Editing a nanobody against a DUF1643 domain protein

The surface this nanobody covers combines a charged helix, several partly hydrophobic strands and the loops beside them. It belongs to a DUF1643 domain-containing protein from Betaproteobacteria.

Target sequence: MTVLRGTAESGASYSSCLRWRYLLWRRWDEAKPVANFLMLNPSTADERKLDPTCSRARDFAGRWGYGALVVTNVFAWRATDPAAMKAAKDPVGPENDAAIARAAREAAIVVCAWGNHGAHLERSARVVSLLKHAGLRLHALRLNGSGEPAHPLYLKAGLQPLRWAG

Starting nanobody: ELQLVESGGGLVQAGGSLTVSCAASGDTLSRYAMGWSRQAPGKERELVAEILVQGNTIYADTVKGRFTISRDNAKNTLYLQMNSLKPEDTAMYYCAARRFSPDGPGGYHWGQGTQVTVSG

Folding the sequences together gives this model.
């Protein structure tokens, strides 16, 4: 069961135990389309406050002309660092694939930005397959040397999203 | 508030073609995933075709290759071109629009439907 917190303009979706966050959203312009950032795992952002990574994603989306941000993650387990997330018994979360697919299907752009840790448990390959089978186009800001899409924190503010084959 | 009005339904012979339209007002269609669903008497409503916000299309297996969904953002209108029609395609055809809503399925907007009847 999922729990929704916040408002239509600023909120988040969680498991009932609150250990998994499936969605985080912010809407600032109803007339503009939605950007979906698909990142690694939730950190400290919630329905009330953004963390630095989600603030960066919002800034990118705003600069590119979108009016809303929906954040999804390849792992829904809430943790402040990747090691803690990797140590969780089920870092993905039972509702996460559905949340990822729904957000992506309803967005004008899907920006993949989960970093090298997204390859844990072959998760990045699974998520790319899920989205490609739905016929969705993917974008990234930059690819790391590993081929994984770079995390948005500390990337230059002027980057544009580039089509990514996955 | 988005309003959807379907038109173009009617009686057509098996093997024939028909285009149904869905005119939108009150908001711009380009921000929505749009689709056509149909409901025959005594049956559940089924998705026929969908065009996502990105523009990619999805079809039910029963209509793939025969039906084409498209939209004209300048006219704020969704279309379904139906070719090689069969009596099994007889149904009320509904236009639907949705965009992200944290409240779940409550993000759907539906039209009132247009009847398509395939004889022969």
């Amino acid at each position: 069961m999922t729990v929704l917190r916040g408002t239509a303009e600023s909120g988040a979706s969680y498991s009932s135990c609150l250990r998994w966050r499936y969605l985080l959203w912010r809407r600032w312009d109803e007339a503009k389309p939605v950007a979906n950032f698909l990142m690694l795992n939730p950190s400290t952002a919630d329905e009330r406050k953004l963390d630095p990574t989600c603030s960066r994603a919002r800034d990118f989306a705003g600069r590119w002309g979108y009016g809303a941000l929906v954040v999804t993650n390849v792992f829904a387990w809430r943790a402040t660092d990747p090691a803690a997330m990797k140590a969780a018994k089920d870092p993905v979360g039972p509702e996460n694939d559905a949340a990822i697919a729904r957000a992506a299907r309803e967005a004008a752009i899907v920006v993949c930005a989960w970093g090298n840790h997204g390859a844990h448990l072959e998760r990045s390959a699974r998520v790319v397959s899920l989205l490609k089978h739905a016929g969705l186009r993917l974008h990234a800001l930059r690819l790391n040397g590993s081929g994984e899409p770079a995390h948005p924190l500390y990337l230059k503010a002027g980057l544009q999203p580039l089509r990514w084959a996955g | 508030e988005l309003q959807l009005v379907e038109s173009g339904g009617g009686l057509v012979q098996a093997g024939g073609s028909l285009t149904v339209s869905c005119a939108a007002s009150g908001d711009t269609l380009s921000r929505y995933a749009m689709g056509w669903s149909r409901q025959a008497p005594g049956k559940e409503r089924e998705l026929v075709a969908e065009i996502l916000v990105q523009g990619n299309t999805i079809y039910a297996d029963t209509v793939k290759g025969r039906f084409t969904i498209s939209r004209d953002n300048a006219k704020n209108t969704l279309y379904l071109q139906m070719n090689s029609l069969k009596p099994e395609d007889t149904a009320m055809y509904y236009c639907a629009a949705r965009r992200f809503s944290p409240d779940g399925p409550g993000g759907y907007h539906w039209g009132q439907g247009t009847q398509v009847t395939v004889s022969g």

Every structure and outcome here is predicted, and none rests on a binding measurement. Numbering runs sequentially along each chain, without an antibody scheme. Each round edits the parent sequence, meaning the best nanobody so far, whose binding loops are CDR1, CDR2 and CDR3.

Round 1. What do Q54D and S101A do, when Q54 in CDR2 packs and hydrogen-bonds with target R137, and the S101 backbone in CDR3 bonds to target R102? Result: Predicted binding is weaker, and both edits are dropped. A101 keeps the backbone bond, but D54 only grazes target A108 and R137. Despite its complementary charge, aspartate may be too short to replace glutamine.

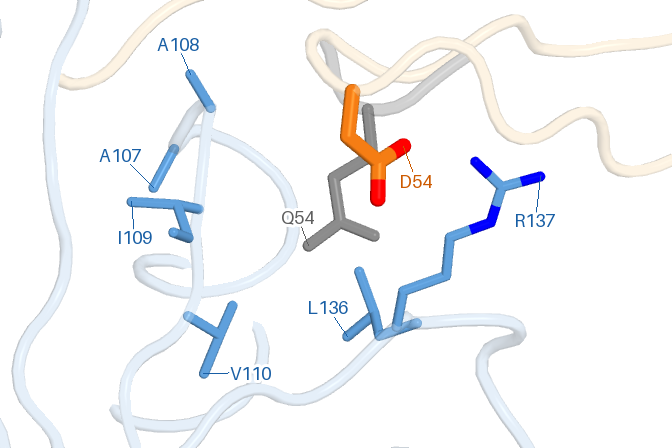
Q54D near target A108 and R137, with the old side chain gray, the new one orange and target residues blue. In every panel, a dashed line is a polar contact in that particular model; the description keeps to bonds found in a majority of the models.

Round 2. N56 hydrogen-bonds to the target's G135 backbone, F100 rests against target L23, W25 and V70, and G107 has no lasting contact. How do N56S, F100W and G107E fare? Result: Predicted binding is about the same, so the parent sequence stays. S56 adds a bond to target R137, W100 trades target L23 for packing against R27 and E106, and E107 stays free. These changes may offset one another.

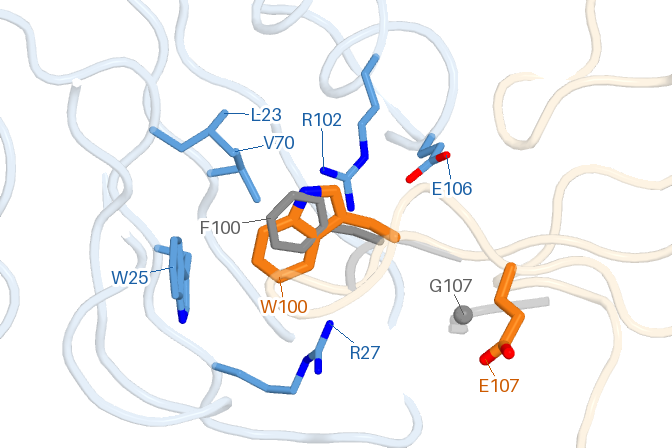
F100W and G107E, with target W25, R27, V70 and E106.

Round 3. What follows from N56A alone, which removes the side-chain amide that bonds to target G135? Result: The modelled interface holds level, and the edit is not kept. A56 lies against G135 instead, suggesting that the hydrogen bond is dispensable.

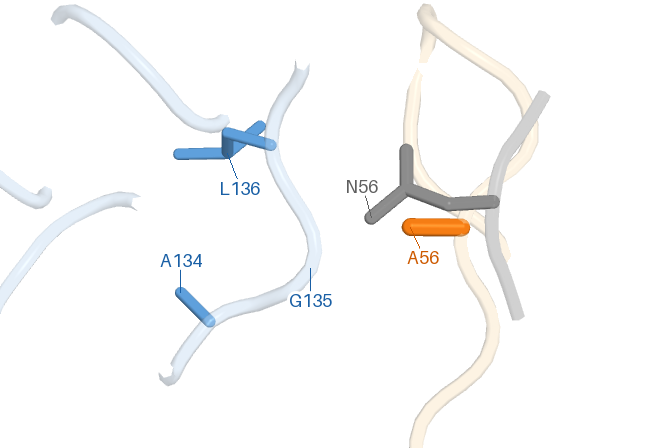
N56A beside target A134, G135 and L136.

Round 4. R99 in CDR3 forms a salt bridge with target E30 and sits near the positive target R27. What does R99Q do? Result: Predicted binding hardly changes, and R99 remains. Q99 merely brushes target E106. Losing an attraction and a repulsion together may roughly cancel out.

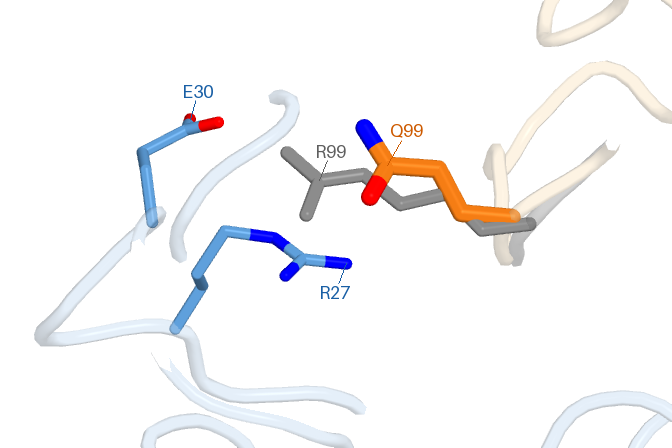
R99Q with target R27 and E30.

Round 5. N56 bonds to target G135, R98 forms a salt bridge with target E106, and P102 leans on target W25. What happens with N56Y, R98Y and P102I? Result: The predicted loss is large, and all three are discarded. The nanobody cannot be placed reliably, so no new contacts can be read. Losing the salt bridge or proline's rigidity could matter, but no edit can be singled out.

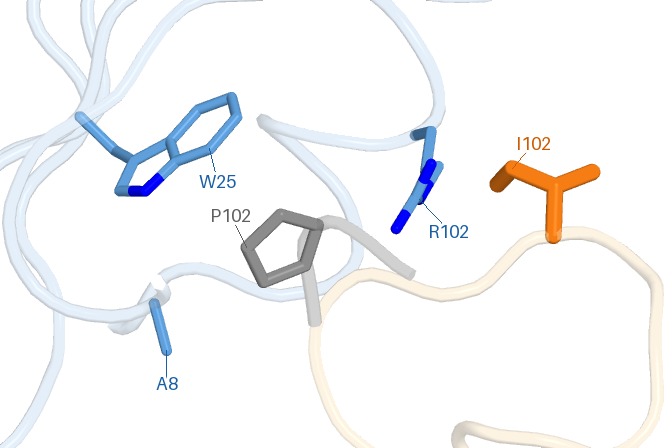
P102I, overlaid on the earlier design's pose, near target A8, W25 and R102.

Round 6. A33 in CDR1 makes no lasting contact with the target. What is the effect of A33V? Result: The modelled interface improves, and V33 enters the parent sequence. Valine reaches target E106, probably filling space that alanine leaves empty. Elsewhere, binder Q54 gains contact with target L136 and binder P102 with target A8, although binder E50 loses its salt bridge to target R105.

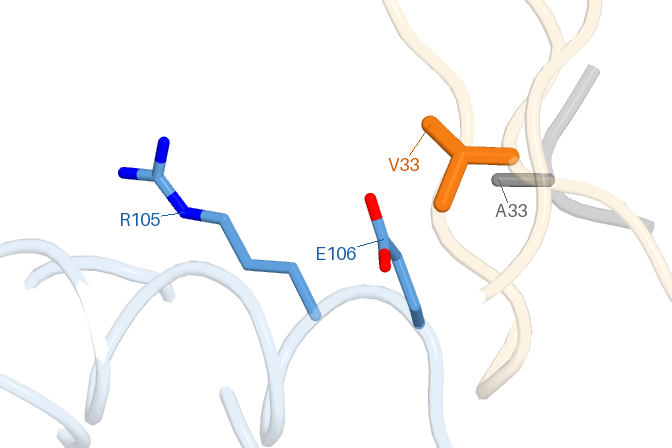
A33V beside target R105 and E106.

Round 7. How do F100W and S101T fare, with F100 now against target W25 and V70 and the S101 backbone bonded to target R102? Result: Predicted binding is weaker, so neither is kept. Those contacts survive and W100 adds target E106, so the contacts do not explain the loss. Branched threonine might strain the loop.

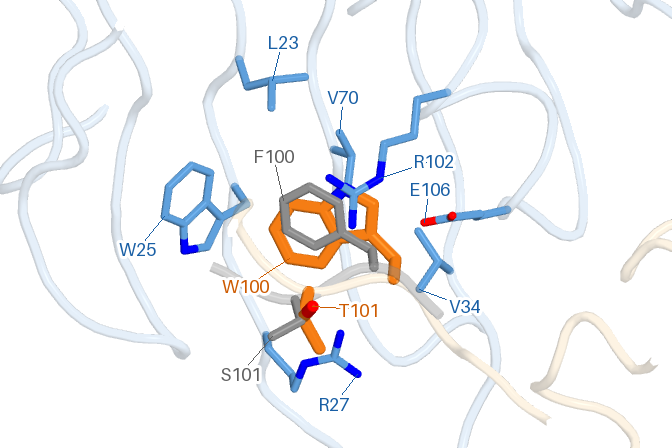
F100W and S101T among target W25, V70, R102 and E106.

Round 8. R31 in CDR1 touches target A31 and bonds to its backbone, while the G104 backbone in CDR3 bonds to target R102. What comes of R31I and G104P? Result: There is a predicted gain, and both carry forward. I31 settles against target P33, P104 only skims target R102, and binder R99 gains a bond to the target's K32 backbone. Isoleucine plausibly suits the nonpolar ring of P33, while P104 may stiffen CDR3.

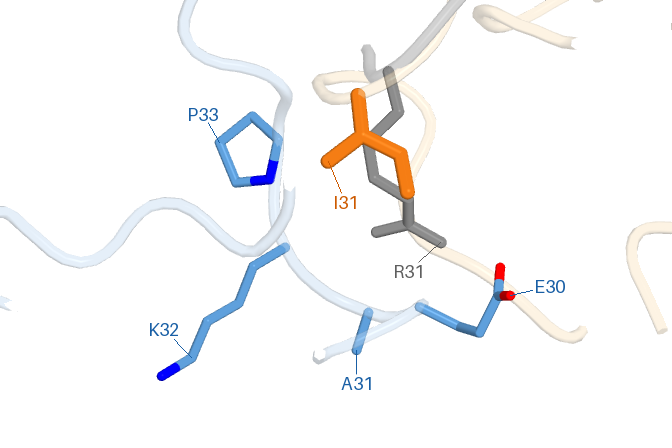
R31I beside target A31, K32 and P33.

Round 9. R99, still near target R27, now bonds to the backbone of target E30 and K32. What does R99H change? Result: The modelled interface deteriorates, and arginine stays. H99 makes no lasting contact, probably for lack of reach. Glutamine may have been tolerated in round 4 because that parent sequence did not rely on these backbone bonds.

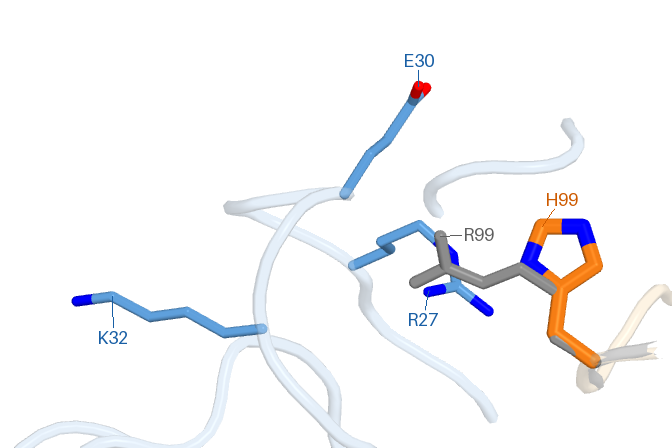
R99H with target R27, E30 and K32.

Round 10. In CDR2, L52 lies against target R105, and N56 now bonds to the target's A134 backbone. What about L52Y with N56G? Result: The pair brings a predicted loss and is set aside. Y52 still meets R105, but G56 loses contact. Glycine may loosen the loop, though tyrosine could also contribute.

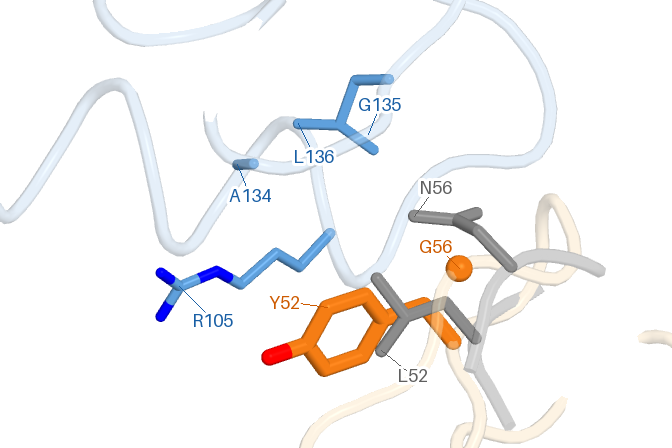
L52Y and N56G near target R105, A134 and G135.

Round 11. T28 in CDR1 has no stable contact, and I58 in CDR2 only grazes target R105. What do T28S and I58N do? Result: Predicted binding is essentially unchanged, and the parent sequence stands. S28 remains free and N58 still grazes R105, as might be expected at the margin of an interface.

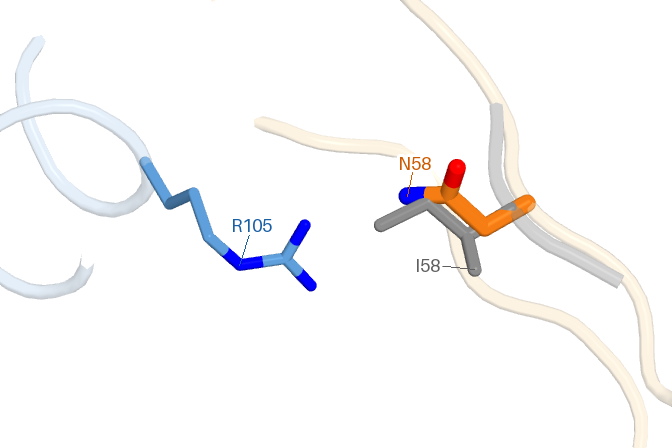
I58N beside target R105.

Round 12. With I31 on target P33, N56 bonded to target A134 and I58 near target R105, how do I31R, N56S and I58N fare? Result: Predicted binding is much weaker, and the edits are dropped. R31 returns to target A31, S56 bonds to target G135, and N58 stays marginal. Binder R99 loses its bond to target K32. I31R is the likeliest cause, since the other two edits appeared in neutral rounds, but it is not tested alone.

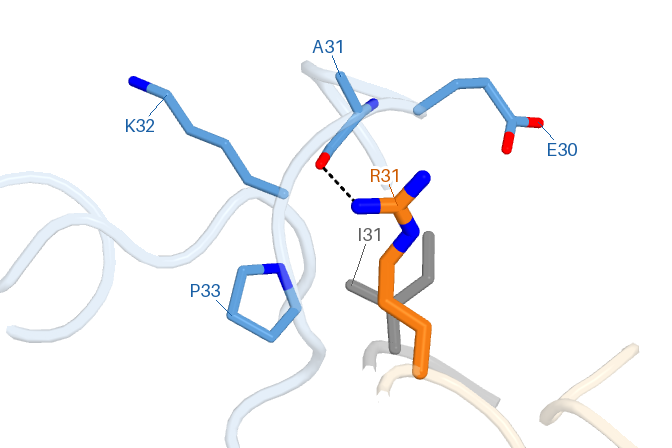
I31R beside target A31, K32 and P33.

Round 13. R98 in CDR3 packs against target E106 and pairs with its charge. What does R98K do? Result: The modelled interface is about as good as before, and the edit is not adopted. K98 keeps the salt bridge, suggesting that either positive side chain can serve.

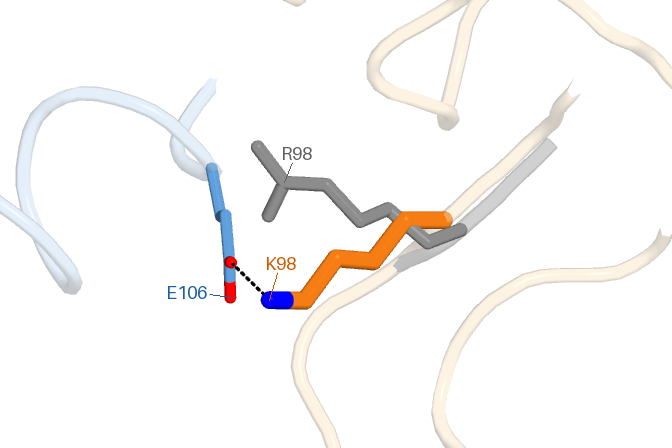
R98K with target E106.

Round 14. R98 pairs with target E106, F100 contacts target L23, W25, V70 and R102, and P105 has no steady partner. What happens when CDR3 takes R98K, F100W and P105D together? Result: Predicted binding is stronger, and all three join the parent sequence. K98 holds the salt bridge, while W100 leaves target W25 and adds target V34 and A103. D105 makes no lasting contact, but binder E50 regains its bridge to target R105. The larger ring may fill the hydrophobic patch better in this setting, although F100W brought no gain in two earlier combinations.

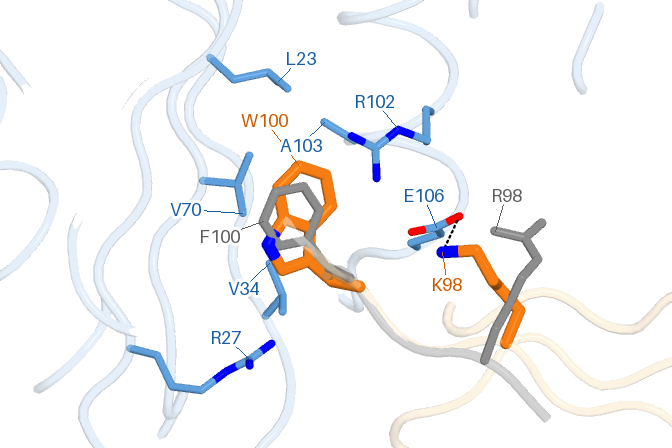
F100W and R98K among target L23, V34, V70, A103 and E106.

Round 15. L52 touches target R105 and L136, and W100 occupies the patch around target L23, V34 and V70. What follows from L52W and W100R? Result: Predicted binding stays about level, and neither edit is kept. W52 adds target A134. R100 gives up the patch and bonds to the backbone of target E30 and K32, close to the like-charged R27. The new contacts may compensate for the lost packing.

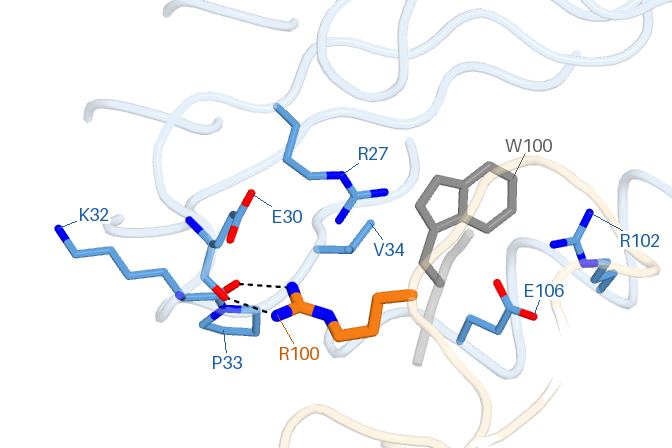
W100R near target R27, E30, K32 and V34.

The best design comes from round 14. It carries R31I, A33V, R98K, F100W, G104P and P105D, and its predicted binding is far stronger than that of the starting nanobody, with a confidently modelled interface.

Final sequence: ELQLVESGGGLVQAGGSLTVSCAASGDTLSIYVMGWSRQAPGKERELVAEILVQGNTIYADTVKGRFTISRDNAKNTLYLQMNSLKPEDTAMYYCAAKRWSPDPDGGYHWGQGTQVTVSG

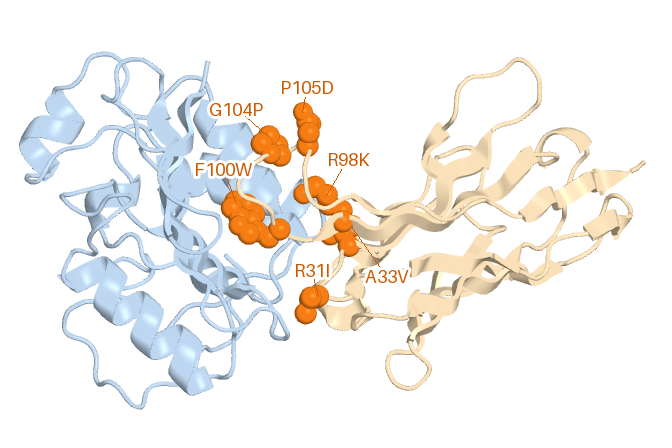
The whole final complex, with the target pale blue, the binder pale orange and side chains that differ from the start as orange spheres.

Against this target, the predictions favor nonpolar side chains in CDR1: valine at 33 against target E106 and, less certainly, isoleucine at 31 against target P33. In CDR2, they favor hydrophobic residues at 52 and 53 along target R105 to A108, and glutamine at 54 for target R137. Binder position 56 tolerates alanine.

In CDR3, the models favor a positive residue at 98 facing target E106, and arginine at 99 reaching the backbone around target E30. An aromatic ring at 100 suits the patch at target L23 and V70, although arginine is tolerated alongside binder W52. Binder S101 and P102 hold target R102 through their backbones.

The clearest edit to avoid is R99H. Restoring arginine at 31, shortening Q54, placing glycine at 56, removing the charge at 98, and replacing S101 or P102 all accompany predicted losses, though only in combination with other edits.